Mutating a nanobody against a bacterial Ig-like domain

The target is a bacterial Ig-like domain-containing protein from Rhodobacterales: MTLKIKQGETLSWSVEDDSGDISGTVIEAALLGNGFYQTLVITPIDLTVGTYEISATDTSGFPTGSLSCDIRYTAGGIVVATDTFYVEVLKGVTRT

The starting nanobody, numbered sequentially along its chain, is: EVQLVESGGGLVQAGGSLRLSCVASGITVSGREMAWYRQPPGNERDWVATITPRRTLYADSVKGRFTVSRDNAKNTLYLQMNSLEPEDTATYYCWDKEYDIWGQGTLVTVSS

Folding the sequences together gives this model.
């Protein structure tokens, strides 16, 4: 899976976890690559049915190219992560 | 030979619903990472949704309106599209991660 943005666009997507109620779980996500590391914002939609949004509102300082991403869950002292997926950052044409 | 064949596209009024199908052969759809992408006319292919064994992920533009599911008995992946908007007009493609293969696409046109 690869998501694409241009520098400065809002990055966001939603997730449905098949586990159901994840309200007791700490959810974290980050981008890594090209000398860059940035944590992402986790916004609950309804954690009792496993839904939330992942976002970054200011991507203007993101390097171009492919950044690696995963989602990390911590519950009861146990940490698991998703497989790695990618965010491709493209250079924008319109600037302010 | 692994093959994906999309169907169910067509012309629909804004606010309408449509269900796309992706029939697989040479693989079973059960437990696989698969995705839907779309290519609006004159634009690049954009990610729509991904289904994994434990999670389904949706682009922000379709969340709450589109649902991905599988029917293992028919070896088919579905995309249920509700509350369609003219901006959803595109050719929709099914994709399998392991084999990196695409179907031929099915055209969805949403009129205002």
């Amino acid at each position: 899976m690869t998501l694409k943005i241009k520098q400065g666009e809002t990055l966001s997507w939603s997730v449905e976890d098949d586990s159901g109620d994840i309200s007791g779980t700490v959810i974290e996500a980050a981008l890594l690559g090209n000398g860059f590391y940035q944590t992402l914002v986790i916004t609950p939609i309804d954690l009792t049915v496993g839904t939330y949004e992942i976002s970054a509102t200011d991507t203007s300082g993101f390097p171009t190219g492919s950044l690696s991403c995963d989602i990390r869950y911590t519950a009861g002292g146990i940490v698991v992560a998703t497989d790695t997926f990618y965010v491709e950052v493209l250079k924008g044409v319109t600037r302010t | 030979e692994v093959q994906l064949v999309e169907s169910g596209g067509g012309l629909v009024q804004a606010g309408g619903s449509l269900r796309l199908s992706c029939v697989a052969s040479g693989i079973t759809v059960s437990g696989r990472e698969m995705a839907w992408y779309r290519q609006p006319p004159g634009n690049e292919r954009d990610w729509v949704a991904t289904i994994t064994p434990r999670r389904t992920l949706y682009a922000d533009s379709v969340k709450g309106r589109f649902t991905v599911s599988r029917d293992n008995a028919k070896n088919t992946l579905y995309l249920q599209m509700n509350s369609l908007e003219p901006e959803d007009t595109a050719t929709y493609y099914c994709w399998d991660k392991e084999y990196d293969i695409w179907g031929q696409g099915t055209l969805v046109t949403v009129s205002s």

All structures and binding outcomes here are computed predictions, and none has been measured.

The first mutant is L57P. In the starting nanobody, which serves as the parent, Leu57 lies in CDR2 and packs against Trp13 and Val15 on a strand of the target. Should L57P be made, recognition of the target is predicted to deteriorate sharply. The mutant has no reliable modelled pose. The nanobody residues on either side, Thr56 and Tyr58, pair with that strand through backbone hydrogen bonds, so proline probably distorts the pairing as well as removing a hydrophobic contact.

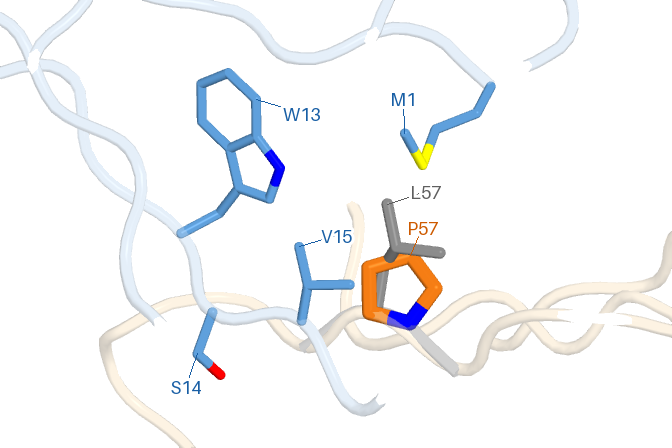
L57P is laid onto the parent's pose near target Trp13 and Val15, with the old side chain gray, the new one orange and target residues blue. In every panel, a dashed line is a polar contact in that particular model; only those that persist from model to model count as bonds in the text.

T56V changes the neighboring CDR2 residue, whose backbone hydrogen-bonds to the backbone of target Glu16. Next to the parent, the T56V mutant is predicted to bind worse. Its position on the target is uncertain. Valine resembles threonine in shape and could make the same backbone bond, so the contacts do not explain the loss.

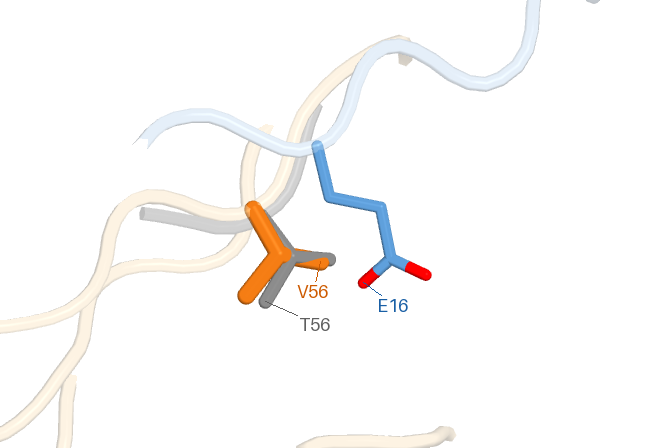
T56V is shown beside target Glu16.

L57S returns to the leucine that rests on target Trp13 and Val15. Summed up briefly, the prediction for L57S is far worse. No convincing complex emerges. Serine leaves the backbone free to pair, which suggests that the side chain itself matters: a small polar group cannot cover this hydrophobic surface. Leu57 stays.

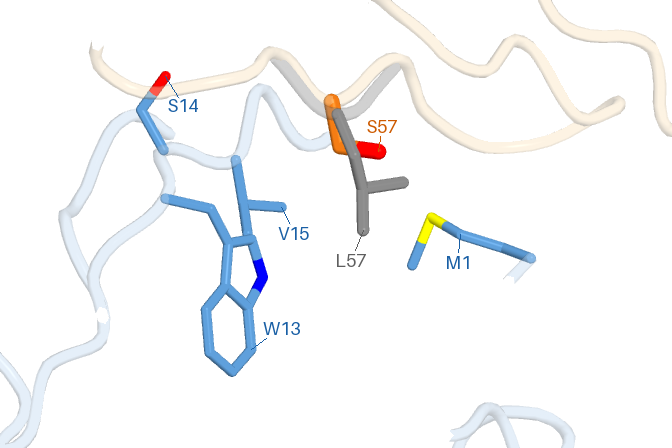
L57S is overlaid on the parent's pose, next to target Trp13 and Val15.

R55V replaces a CDR2 arginine that packs against target Val15, Asp17 and Tyr73, forming a salt bridge with the aspartate and a hydrogen bond with the tyrosine. With this mutation, recognition is expected to improve greatly. Val55 keeps the packing on target Val15 and Asp17, while the nanobody's Arg54 now settles against target Asp17 and Tyr73. A compact residue that favors strands probably suits position 55 and makes room for the adjacent arginine. Giving up a salt bridge can evidently pay when a neighbor is able to use the space. R55V becomes the parent.

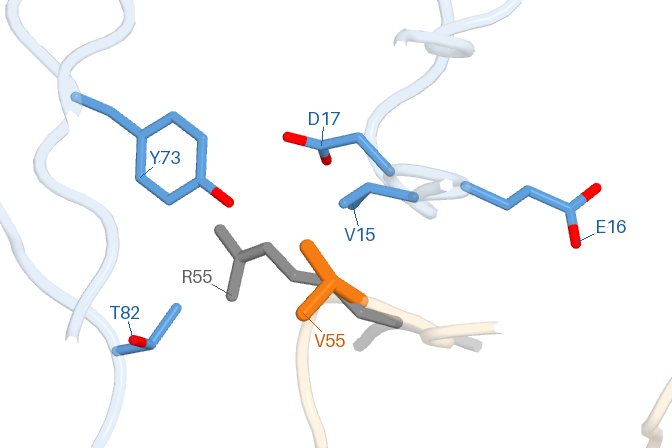
R55V is shown with target Val15, Asp17 and Tyr73.

T56F puts an aromatic ring in place of the threonine whose backbone pairs with target Glu16. Compared with the new parent, this mutant is predicted to bind about equally well. Phe56 preserves the backbone bond and adds packing against target Glu16 and Asp18. There is room for a large side chain, but a nonpolar ring seems to gain little between acidic residues. The parent keeps Thr56.

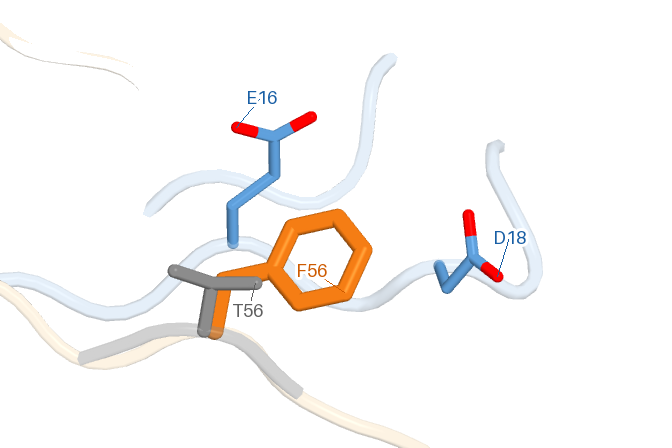
T56F is shown beside target Glu16 and Asp18.

R54G+V55I alters adjacent CDR2 residues. Arg54 packs on target Asp17 and Tyr73, forms a salt bridge with Asp17 and pairs its backbone with that of Asp18, while Val55 touches target Val15 and Asp17. The computed verdict on the pair is much weaker binding. The model cannot place this nanobody with confidence. Glycine removes all of the arginine's side-chain contacts and loosens the loop, making it the likelier cause, although this mutant does not separate the two mutations.

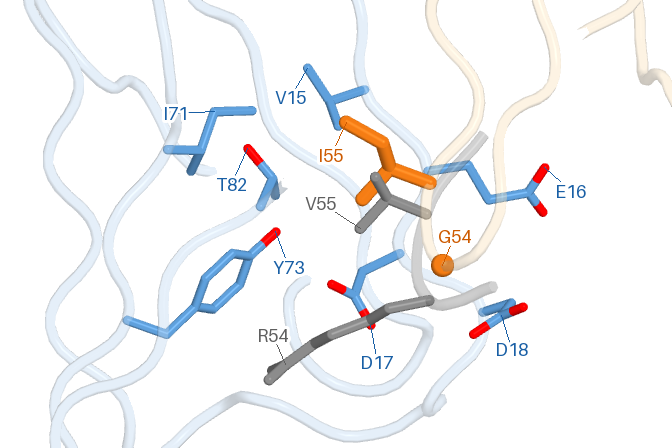
R54G+V55I is shown with target Val15, Asp17, Asp18 and Tyr73.

R54Y+L57Y swaps in tyrosine both for the arginine at target Asp17 and Tyr73 and for the leucine, which in this parent contacts target Met1, Trp13, Val15 and Phe85. If both mutations are made, predicted recognition falls steeply. No dependable pose is found. Tyr54 cannot supply a positive charge, and Tyr57 would bring a hydroxyl into hydrophobic surroundings. Either could be responsible, and neither is kept.

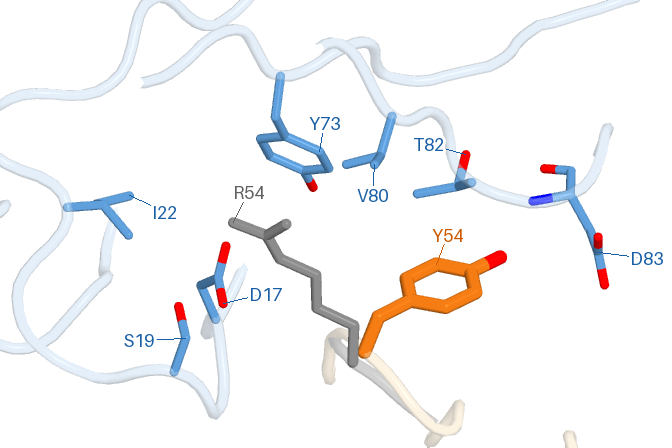
R54Y, from the double mutant, is laid onto the parent's pose near target Asp17, Ile22 and Tyr73.

V55I, now on its own, slightly enlarges the side chain lying against target Val15 and Asp17. Beside the parent, it is expected to bind about as well. Ile55 touches the same residues. Elsewhere, the nanobody's Glu33 gains a hydrogen bond to the backbone of target Met1 and is no longer close to target Asp83, while its Trp47 loses contact with Met1. The tolerance of isoleucine points to glycine as the main problem in R54G+V55I. With no clear gain, Val55 remains.

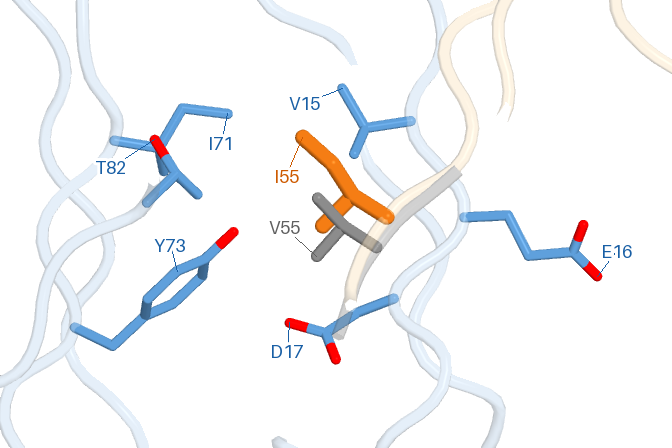
V55I is shown with target Val15, Asp17 and Tyr73.

L57I+Y58S changes the leucine that contacts target Met1, Trp13, Val15 and Phe85, together with the tyrosine whose backbone pairs with target Ser14. In short, the prediction is far worse. Ser58 retains the backbone bond, but Ile57 no longer reaches target Phe85. Contacts around target Met1 also shift, with the nanobody's Glu33 moving in and Trp47 letting go. The shorter reach of isoleucine may matter, as may serine's weaker preference for strands, but their effects cannot be told apart.

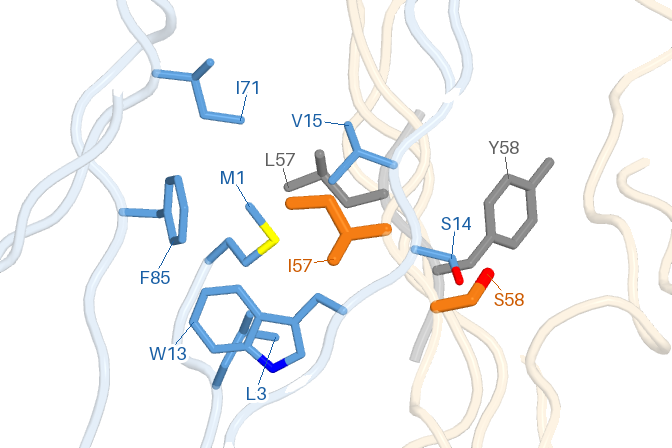
L57I+Y58S is shown with target Met1, Trp13, Ser14, Val15 and Phe85.

L57V+Y58W takes the same positions, shrinking the leucine on the target's hydrophobic patch and enlarging the tyrosine opposite target Ser14. Should these be made, recognition is predicted to suffer badly. The complex has no well-defined arrangement. Valine may be too short to fill the patch, in keeping with the serine and isoleucine mutants, though the bulky tryptophan could also contribute. The parent is unchanged.

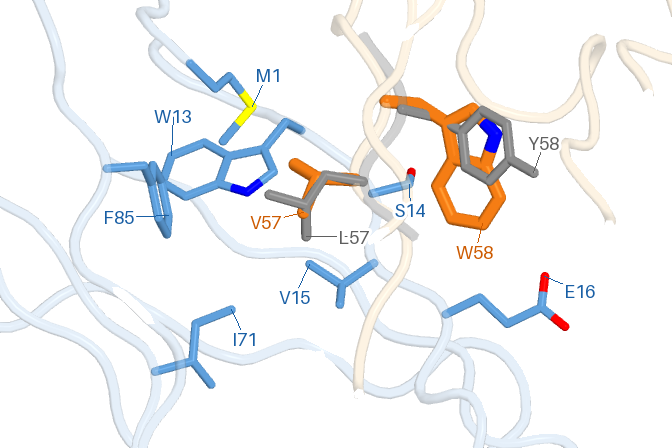
L57V+Y58W is shown near target Trp13, Ser14, Val15 and Phe85.

T56K+L57F replaces the threonine paired with target Glu16 and the leucine that touches target Met1, Trp13, Val15 and Phe85. Relative to the parent, this mutant is predicted to bind better. Lys56 keeps the backbone bond, packs along target Glu16 and Asp18, and forms a salt bridge with Asp18. Phe57 holds the leucine's contacts and extends to target Ile71, and the nanobody's Glu33 gains a hydrogen bond to the backbone of target Met1. Neighboring side chains on a strand point in opposite directions, so a positive charge can meet the acidic residues while a ring fills the hydrophobic patch. Both plausibly help, and they go forward together in the new parent.

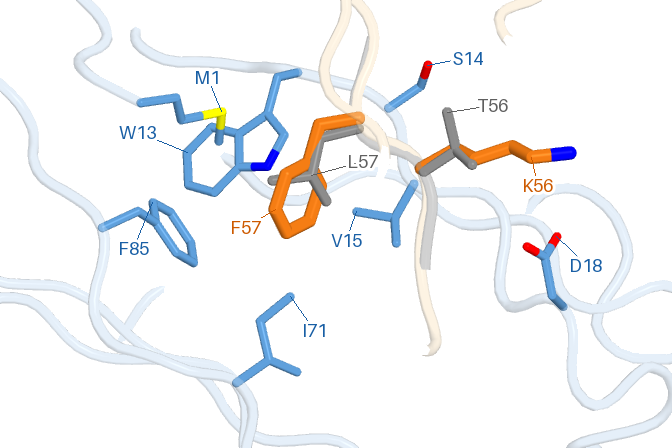
T56K+L57F is shown with target Met1, Trp13, Val15, Asp18, Ile71 and Phe85.

R54W+K97I combines mutations in CDR2 and CDR3. Arg54 has its salt bridge to target Asp17 and its packing on Tyr73, whereas Lys97 only grazes target Asp83 and Thr84. The outlook for this pair is much poorer predicted binding. The model settles on no trustworthy pose. Losing the well-connected arginine is the more probable cause, as the glycine and tyrosine mutants also suggest, but removing a positive charge near target Asp83 may add to the damage.

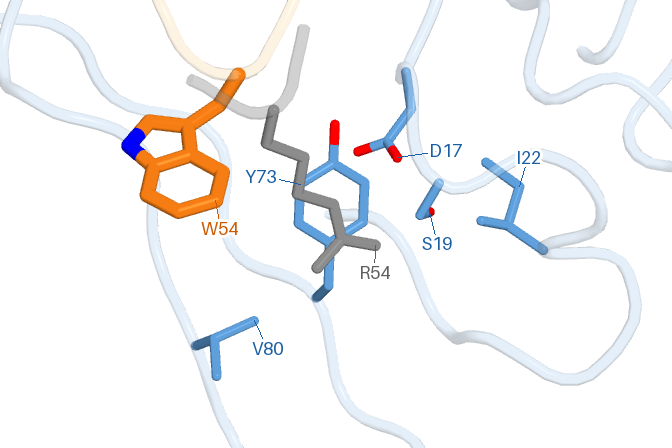
R54W, from the double mutant, is shown near target Asp17, Ile22 and Tyr73.

V55I+K56T enlarges the valine on target Val15 and Asp17 and restores threonine in place of the lysine that pairs with target Asp18. With both in place, recognition is expected to decline sharply. Ile55 adds a contact with target Thr82, but Thr56 retains only the backbone bond to target Glu16. The nanobody's Trp47 also leaves target Met1 and Trp13, and new contacts from its Phe57 and Tyr58 apparently fail to compensate. Because V55I was about neutral in the previous parent, the loss of Lys56 and its salt bridge is the likelier explanation. Val55 and Lys56 stay.

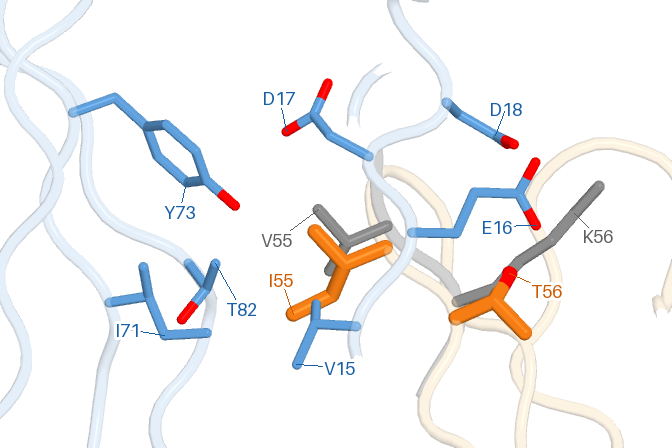
V55I+K56T is shown with target Val15, Glu16, Asp18 and Thr82.

T50Y replaces a small CDR2 residue that packs against target Met1. Set against the parent, the mutant is predicted to bind less well. Tyr50 still touches that methionine, but the nanobody's Glu33 loses its hydrogen bond to the Met1 backbone, and Trp95 in CDR3 loses its packing there. The large ring probably crowds a site that several nanobody residues share, so Thr50 is retained.

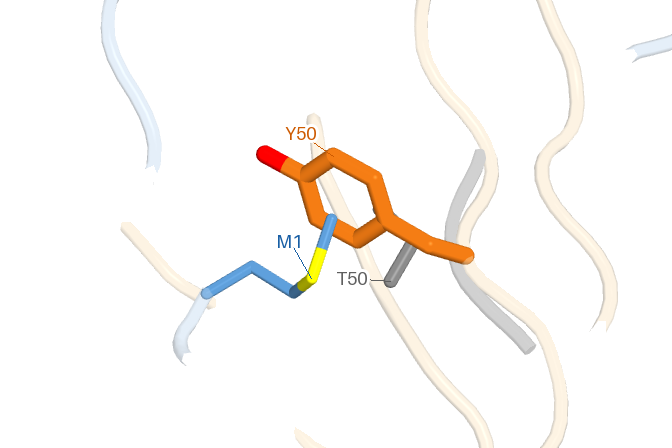
T50Y is shown beside target Met1.

P53A+R54K changes a CDR2 proline with no consistent target contact and the arginine that engages target Asp17, Asp18 and Tyr73. Put briefly, predicted binding is far worse. Ala53 just brushes target Asp18. Lys54 keeps the salt bridge, the backbone bond and the contact with target Tyr73, but no longer packs on Asp17, and the nanobody's Lys56 loses its hold on target Asp18. Proline may brace the loop, or arginine's broad, flat end may fit better than lysine's. In either case, conserving the charge is not enough in this mutant, and it is set aside.

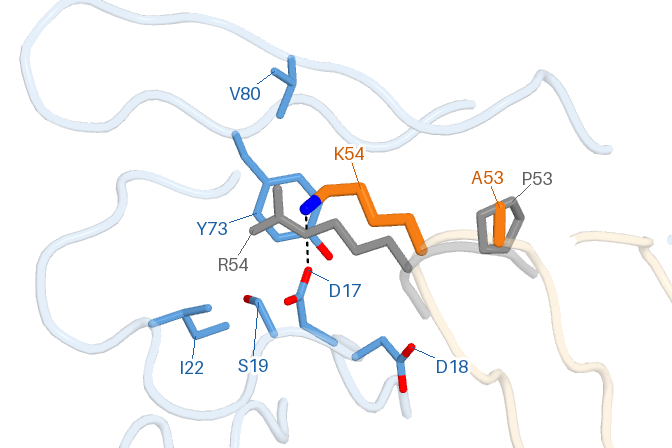
P53A+R54K is shown with target Asp17, Asp18 and Tyr73.

E33W changes a CDR1 glutamate that hydrogen-bonds to the backbone of target Met1 and sits near the similarly charged target Asp83. Should E33W be made, recognition is predicted to improve. Trp33 gives up the hydrogen bond and packs against target Met1, Asp83 and Phe85. The gain probably comes from relieving charge repulsion while covering more of the hydrophobic patch. This mutation is kept.

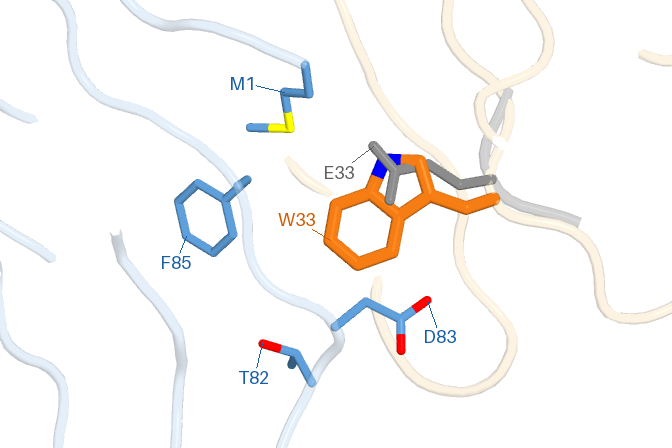
E33W is shown with target Met1, Asp83 and Phe85.

The best design overall is E33W+R55V+T56K+L57F, which has a confidently modelled interface and is predicted to bind far better than the starting nanobody.

Its sequence is: EVQLVESGGGLVQAGGSLRLSCVASGITVSGRWMAWYRQPPGNERDWVATITPRVKFYADSVKGRFTVSRDNAKNTLYLQMNSLEPEDTATYYCWDKEYDIWGQGTLVTVSS

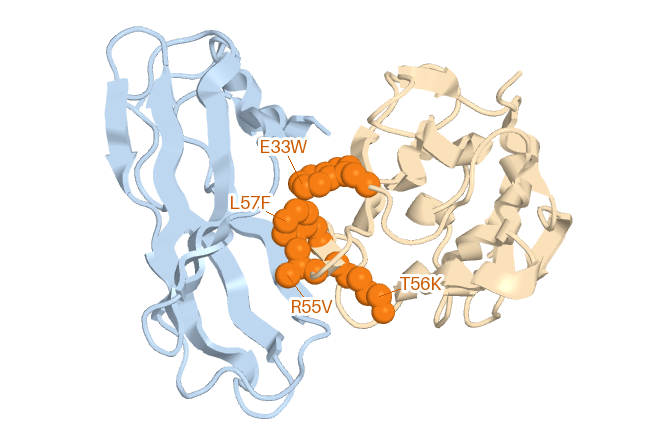
The final complex is shown with the target pale blue, the nanobody pale orange and the mutated side chains as orange spheres.

For this target, the predictions favor a CDR2 that pairs its backbone with target Ser14, Glu16 and Asp18 through nanobody positions 58, 56 and 54. Along that stretch, they favor arginine at 54 for target Asp17 and Tyr73, a compact valine or isoleucine at 55, and lysine at 56 for target Asp18. The target's hydrophobic patch of Met1, Trp13, Val15, Ile71 and Phe85 appears best served by phenylalanine at 57 and tryptophan at 33, with a small residue at 50. The nanobody's Trp47 and Trp95 also pack on target Met1, and its Glu44 forms a salt bridge with target Lys4, though these were never varied.

The predictions disfavor proline or a small side chain at nanobody position 57, arginine at 55, valine at 56, a bulky ring at 50, and a negative charge at 33 beside target Asp83. Pro53, Arg54 and Tyr58 are best left in place, with the caveat that each was changed only alongside another mutation.